# An antibody Fv against an AHH domain-containing protein

The target was an AHH domain-containing protein from Enterobacteriaceae: MAKGDYGKMPTFPGWQKHHNIPQNMATHSAIVDSGFDIHNSRNITTLPKTGSIDTARTVHSGMHTGDYDRMVKNALDQIDSLNASPEIKKMHIEALSDDIGNKLRTKQITLNAAC

The starting Fv, numbered sequentially along each chain, was: VH: EVQLVESGGGLVQPGGSLRLSCAASGFTDDDKFENWVRQAPGKGLEWVGEIVQNDGKPTTHYAESVKGRFTISRDDSKNSLYLQMNSLKTEDTAVYYCARLHYSRSGSSYELSYNDPWGQGTTVTVSS VL: DIVMTQTPLSLSVTPGQPASISCKSSQSLKILFLPPYLNWVLQKPGQSPQRLIYEISNRASGVPDRFSGSGSGTDFTLKISRVEAEDVGVYYCMQSLQPVTFGQGTKLEIK

The two are predicted to dock like this:
Amino acid sequence: MAKGDYGKMPTFPGWQKHHNIPQNMATHSAIVDSGFDIHNSRNITTLPKTGSIDTARTVHSGMHTGDYDRMVKNALDQIDSLNASPEIKKMHIEALSDDIGNKLRTKQITLNAAC
Amino acid sequence: EVQLVESGGGLVQPGGSLRLSCAASGFTDDDKFENWVRQAPGKGLEWVGEIVQNDGKPTTHYAESVKGRFTISRDDSKNSLYLQMNSLKTEDTAVYYCARLHYSRSGSSYELSYNDPWGQGTTVTVSS
Amino acid sequence: DIVMTQTPLSLSVTPGQPASISCKSSQSLKILFLPPYLNWVLQKPGQSPQRLIYEISNRASGVPDRFSGSGSGTDFTLKISRVEAEDVGVYYCMQSLQPVTFGQGTKLEIK
């Protein structure tokens, strides 16, 4: 379901809109309890499908590696376990999304399996 | 420029009540993460409570030592934070500060949130 | 609650000499991807607290580069490479991962 900011953001040939916190985390208790909007433009990073299109950003050429999704889930699990209000947990989830986005824009995170 | 100014301190008897105010100005984001911190004479800093609001619904949290006796509130039309203190005890004697201790998720203003000043403090004395 | 433990609780330093303050948290302040939520605050005599270091090692605006922070997980250190008279006061570490808690404070004095 592509609603909110995600649905309104343009798409360009050779590029893909990527959820920093993946859509399959939408039912994670940290996401549900905090009310974080996974489709907010803050959680979206536009990535090239091939390295020839852009050399600065992480390439999104297919399915995520299990490592990426597992790392994000582990961070959400840690946030979920905090003795903190939903609003404080949302603040951390927003920081998580922003940090991931920055790393994607600077090629500090790998999304796809290399062969 | 963020500024925080506390007021309303004074002398009160045990069992009494007092309402502190913290006037805030210069915040550039919608999120509000304000805290009350106190310091008894000759002692260290002690967290009292917080009010947290980032989607329009505020929540409050309190240290065990004040829970049930103190209430934090805000008046957004006056940019003011309040601490209502009831059933005061002599151990509540302290300088009370307001401060923003959780940083806001504003893009380019991220470092500015860490530079937000503490208020100057207001003194509460609980004594017969 | 996350307990913050500082050592030493006071120290007296000859001007120009280094100083070092330790802070230990009762649980990790590190969440994967997130900045670490360890801060240092200075309260000069007769003044309100002021921010000194955030995210372990970043100096707040206007803080001289003789102040440095380091550490990871649960063990953190504040260092002053050359203590000056204006550095006197009480130094607190604090965590902001959960509802805030402070260390006991370390009083720095000039000998």

All structures and effects described here were predicted by computation, and none was tested experimentally.

## The CDR-L1, CDR-H3 and CDR-L3 loops

The first mutant carried VL I31Y, replacing a CDR-L1 isoleucine that lay against target Gln78, Ile79 and Leu82. Predicted recognition of the target was intact, and the starting design remained the parent. Tyrosine kept Gln78 and Leu82 but lost Ile79, suggesting that this site had room for an aromatic ring.

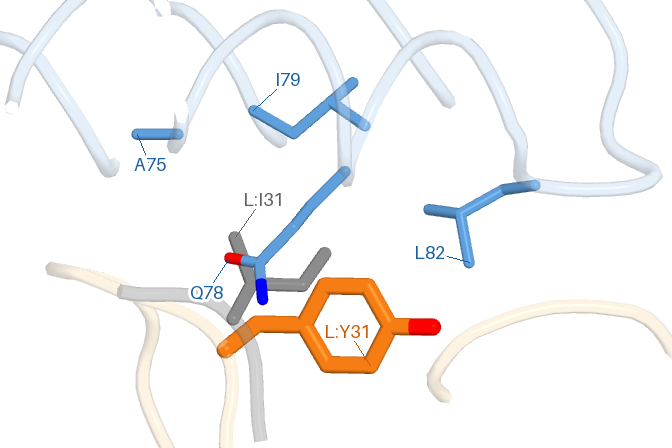
VL I31Y beside target Gln78, Ile79 and Leu82, with the old side chain gray, the new one orange and target residues blue. In every panel, a dashed line is a polar contact in that particular model; only those that persist from model to model count as bonds in the text.

VH R105Y replaced a CDR-H3 arginine that touched target Ala95 and made a backbone hydrogen bond with target Arg42. According to the prediction, this mutant bound worse than the parent. It could not be placed reliably, but losing a positive charge near target Glu94 and Asp98 may have mattered.

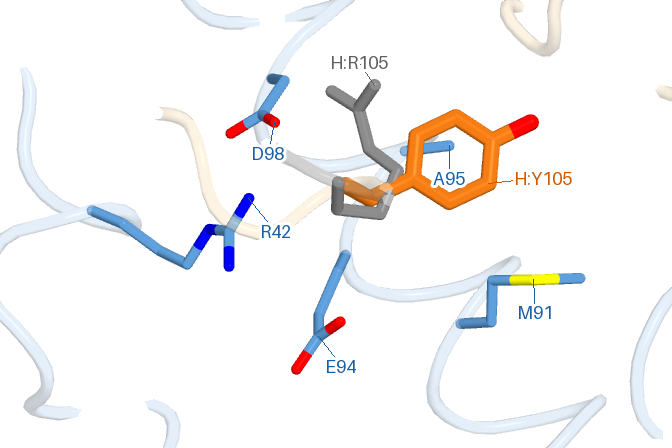
VH R105Y with target Arg42, Glu94, Ala95 and Asp98.

The next mutant paired VL I31Q with VL L97I. Both old residues touched target Leu82, and VL Leu97, in CDR-L3, also met target His92 through packing and a backbone hydrogen bond. The model suggested far lower affinity than before. No dependable structure emerged, and the cost of a polar amide could not be separated from that of altered branching.

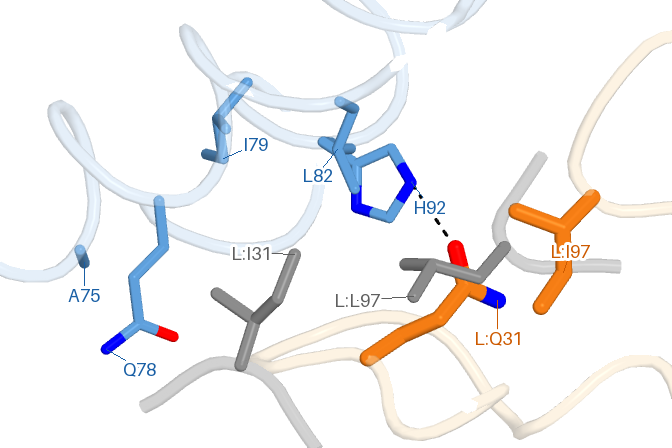
VL I31Q and VL L97I with target Gln78, Ile79, Leu82 and His92.

VL I31D was then combined with VL L97I, changing the same residues around target Leu82. This mutant was expected to bind far less avidly than the parent. Its contacts were uncertain. Burying a carboxylate against nonpolar side chains is usually costly, although the shared L97I edit could have explained both results.

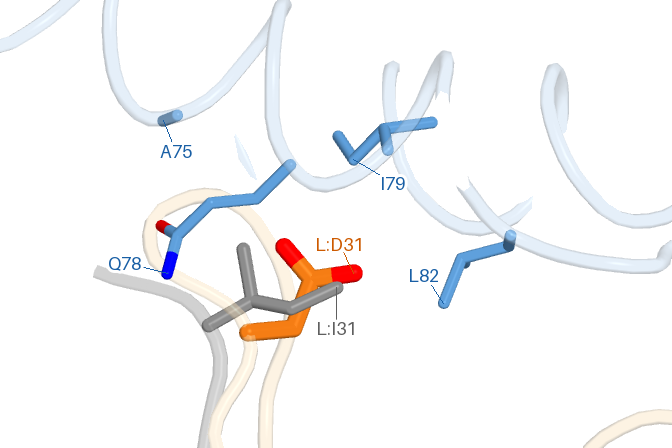
VL I31D, overlaid on the parent's pose, with target Gln78, Ile79 and Leu82.

VL L97F changed only the leucine lying against target Leu82 and His92. The edit was expected to weaken the complex greatly. The ring's position was unresolved, but since phenylalanine is also hydrophobic, the site probably depended on leucine's size and shape.

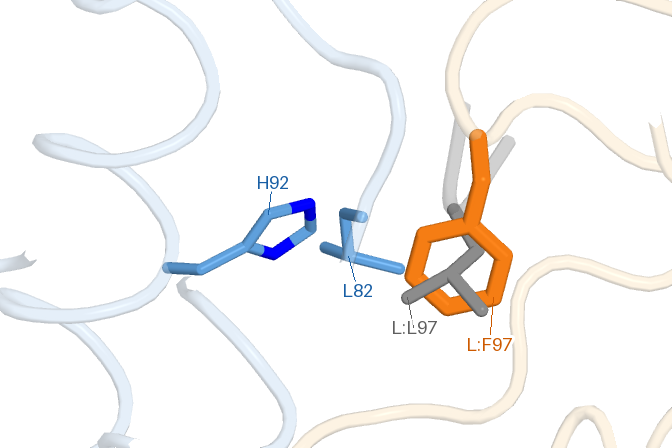
VL L97F with target Leu82 and His92.

VL I31E came with VL S96K. The isoleucine had rested on target Gln78, Ile79 and Leu82, whereas the serine only grazed target His92. The mutant was predicted to bind far less avidly, so the starting design was still the parent. With no trustworthy pose, either new charge could have been responsible, as could the bulk of lysine.

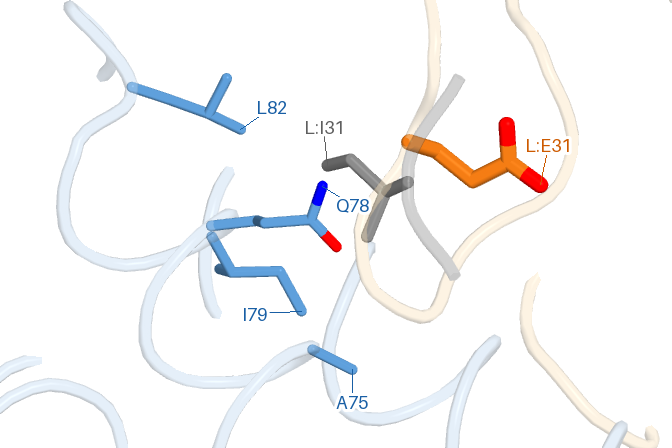
VL I31E, overlaid on the parent's pose, with target Gln78, Ile79 and Leu82.

## CDR-H1 and CDR-H2

VH D31R reversed the charge of a CDR-H1 residue that had no lasting contact with the target. In this mutant, predicted recognition was better, and it became the parent. Arginine made no steady contact either, and VH Arg105 lost its backbone hydrogen bond with target Arg42. The contacts did not explain the gain, though longer-range electrostatics may have contributed.

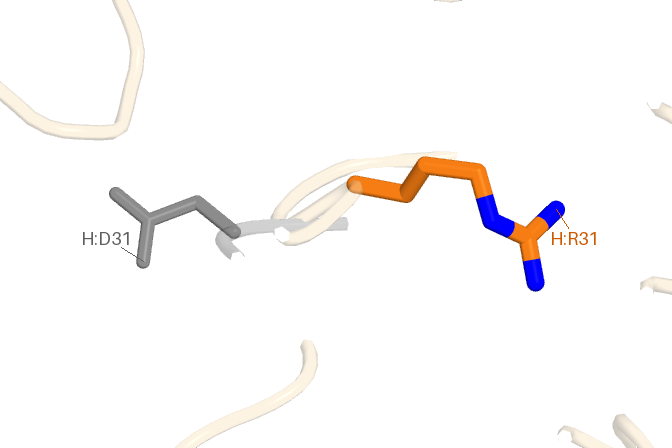
VH D31R, with the earlier binder overlaid on the new pose and no target residue close enough to draw.

VH V52R replaced a CDR-H2 valine that sat against target Glu87. According to the prediction, the mutant bound far worse than the parent. No reliable geometry was obtained. Although arginine can pair with glutamate, it may have been too long for the space that valine filled.

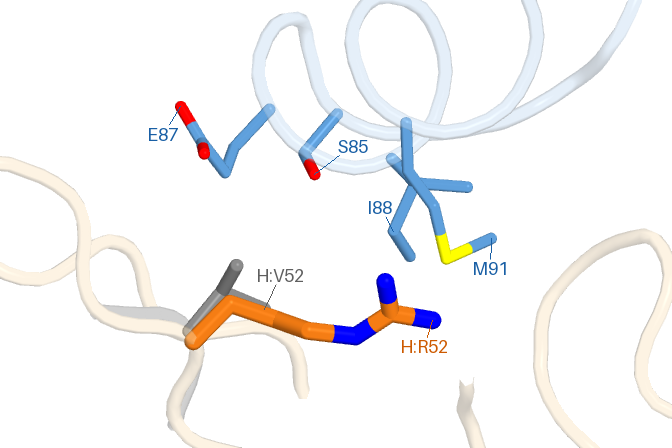
VH V52R, overlaid on the parent's pose, with target Ser85, Glu87, Ile88 and Met91.

## The VL loops along the target's helices

VL L34M and VL Q98Y were made together. The CDR-L1 leucine had touched target Ala95 and Leu96, while the CDR-L3 glutamine lay against target Leu82 and Asn83 and hydrogen-bonded to the Asn83 backbone. The model suggested that affinity fell sharply. The new contacts could not be assigned, and either disturbed packing or loss of that bond was a possible cause.

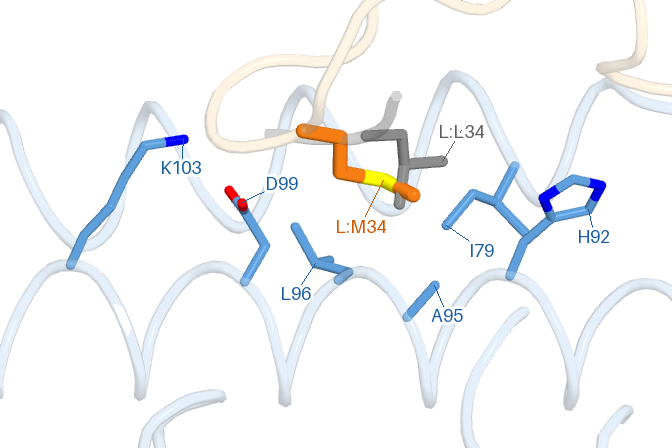
VL L34M with target Ile79, His92, Ala95 and Leu96.

VL Q98H changed only the glutamine bonded to target Asn83. This mutant was expected to bind much less avidly than the parent. Its pose was uncertain, but a rigid imidazole may have failed to reproduce a hydrogen bond on which this parent relied.

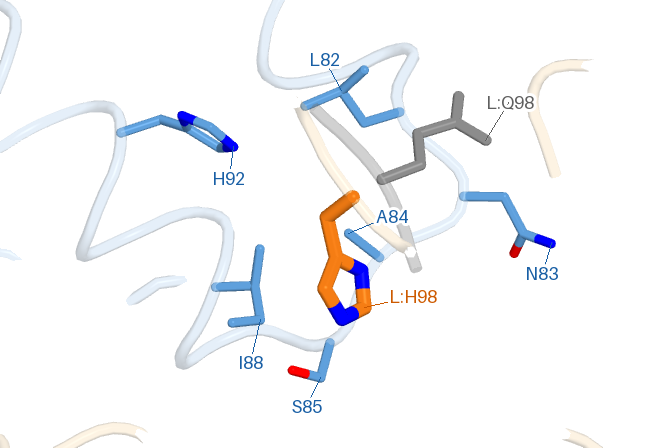
VL Q98H with target Leu82, Asn83, Ala84 and Ile88.

VL P35S replaced a CDR-L1 proline that made no persistent target contact. The edit was expected to strengthen the complex and was carried forward with VH D31R. Serine had no steady contact in this model either, but VL Leu32 now reached target Ile100. Removing proline's backbone constraint may have let the loop settle more closely.

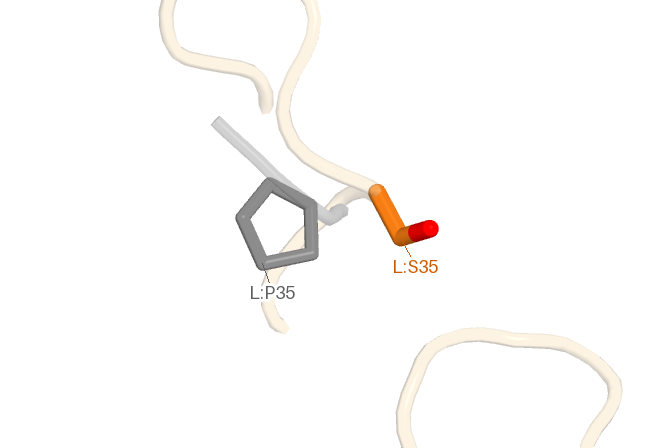
VL P35S, with no target residue close enough to draw.

VL L32P and VL Y37R were next combined in CDR-L1. The leucine had contacted target Met71, Ala75, Leu96 and Ile100, and the tyrosine had leaned on target His92 and hydrogen-bonded to it. The mutant was predicted to bind more avidly and became the parent. Proline lay against target Asn74 and Ala75, arginine only brushed target His92 and Ala95, and VL Ile31 gained contacts with target Ala75 and Gln78. A better-seated loop was a plausible reason, but neither edit could be credited alone.

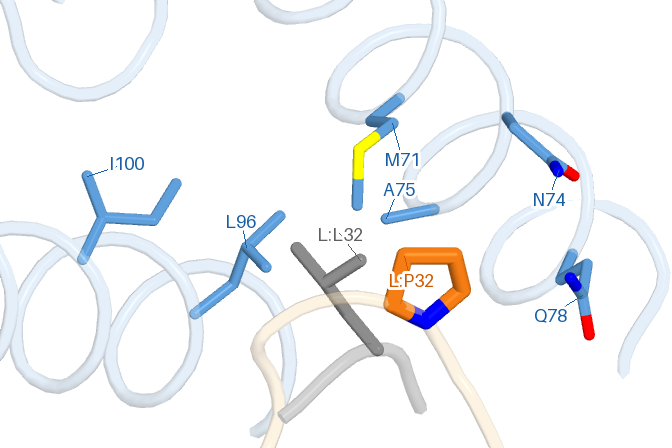
VL L32P with target Met71, Asn74, Ala75, Leu96 and Ile100.

VL S96D put an acid in place of the serine that skimmed target His92. Modelled recognition was intact, and the parent was retained. Aspartate made only glancing contact with target Met91 and His92, while target Glu87 lost its hydrogen bond to VH Thr59 and gained contact with VH Phe33. The position seemed peripheral enough to accept a small charged group.

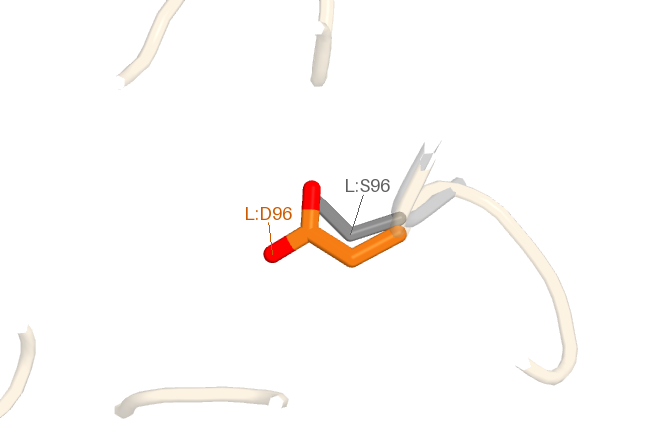
VL S96D, with no target residue near enough to show.

VL F33W enlarged a CDR-L1 ring nestled among target Tyr68, Met71, Val72, Leu96, Ile100 and Ile109. According to the prediction, the mutant bound about as well as the parent, and the edit was not kept. Tryptophan exchanged target Leu96 for Lys103 and held the rest, so this hydrophobic patch apparently accepted either ring.

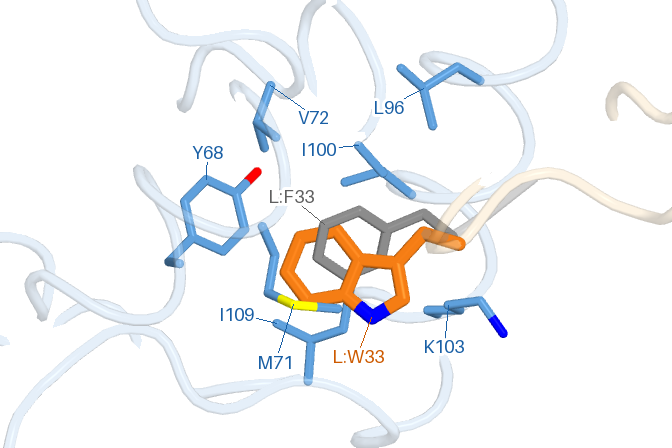
VL F33W with target Tyr68, Met71, Val72, Leu96, Ile100, Lys103 and Ile109.

VL L97N substituted a polar residue of similar size for the leucine on target Leu82 and His92. The model suggested lower affinity than before. The backbone hydrogen bond with His92 survived, but the packing disappeared, as did hydrogen bonds that VL Ser35 made with target Asp99 in this parent. Leucine's nonpolar surface probably helped to hold both VL loops in place.

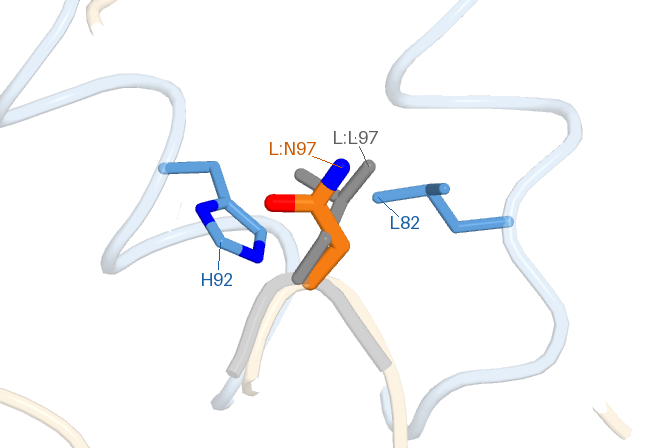
VL L97N with target Leu82 and His92.

VL Q98H was tried again, now alongside VL P35S, L32P and Y37R, where the glutamine still touched target Leu82 and bonded to the Asn83 backbone. The edit was expected to leave the complex about as strong, and the parent stayed. Histidine lost that bond and rested on target Ala84 and Ile88 instead. The altered CDR-L1 may have made the interface less dependent on glutamine.

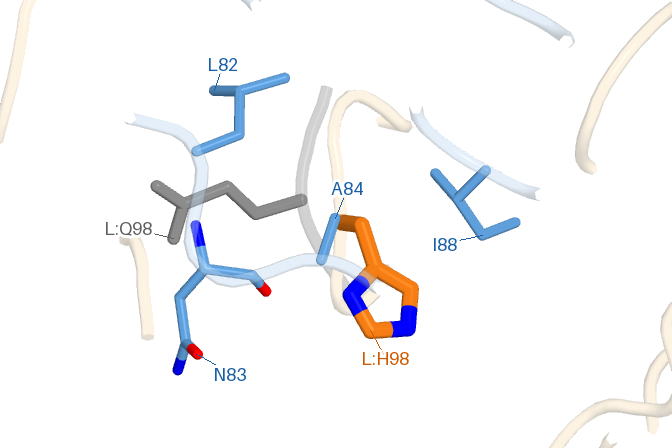
VL Q98H with target Leu82, Asn83, Ala84 and Ile88.

VL R37K exchanged the arginine lightly touching target His92 and Ala95 for another basic residue. The mutant was predicted to bind about as well as the parent and was not carried forward. Lysine settled against His92, suggesting that the guanidinium group had no special role.

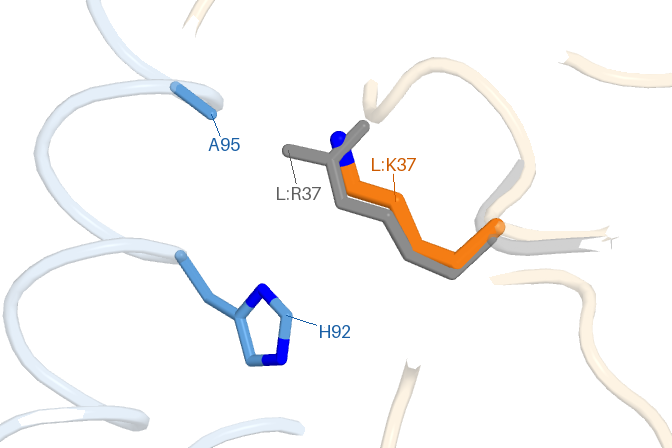
VL R37K with target His92 and Ala95.

## The whole interface

The best design carried VH D31R with VL L32P, P35S and Y37R, and was predicted to bind far better than the starting Fv: VH: EVQLVESGGGLVQPGGSLRLSCAASGFTDDRKFENWVRQAPGKGLEWVGEIVQNDGKPTTHYAESVKGRFTISRDDSKNSLYLQMNSLKTEDTAVYYCARLHYSRSGSSYELSYNDPWGQGTTVTVSS VL: DIVMTQTPLSLSVTPGQPASISCKSSQSLKIPFLSPRLNWVLQKPGQSPQRLIYEISNRASGVPDRFSGSGSGTDFTLKISRVEAEDVGVYYCMQSLQPVTFGQGTKLEIK

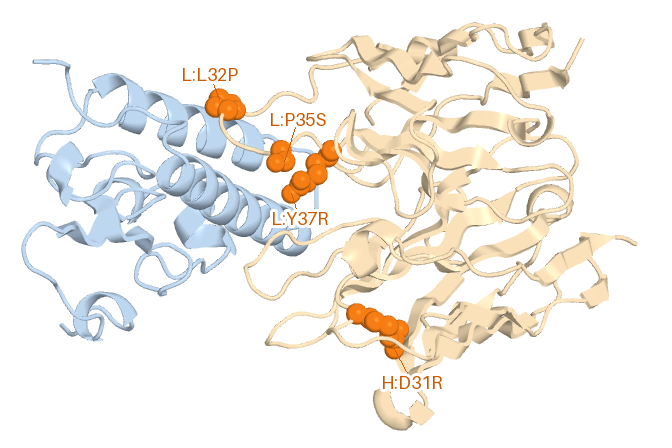
The final complex, with the target pale blue, the binder pale orange and side chains that differ from the start as orange spheres.

The predictions favored a hydrophobic core supplied by VL: an aromatic ring at position 33 against the target patch around Met71 and Ile100, Leu34 against target Ala95 and Leu96, and isoleucine or tyrosine at 31 beside target Gln78. At VL 97, leucine was preferred to both phenylalanine and asparagine against target Leu82 and His92.

Polar contacts surrounded this core. VH Arg105 formed a salt bridge with target Asp99, which also hydrogen-bonded to VL Ser35, while VH Thr59 bonded to target Glu87 and VL Gln98 to the backbone of target Asn83. The predictions also favored arginine over aspartate at VH 31, serine over proline at VL 35, and VL Pro32 together with a basic residue at VL 37.

They argued against arginine at VH 52, tyrosine at VH 105 and the VL L34M and Q98Y pair. Glutamine or an acid at VL 31 was suspect, though each was tested only with another edit. At VL 98, glutamine was the safer choice, since histidine was tolerated in one parent and very costly in another.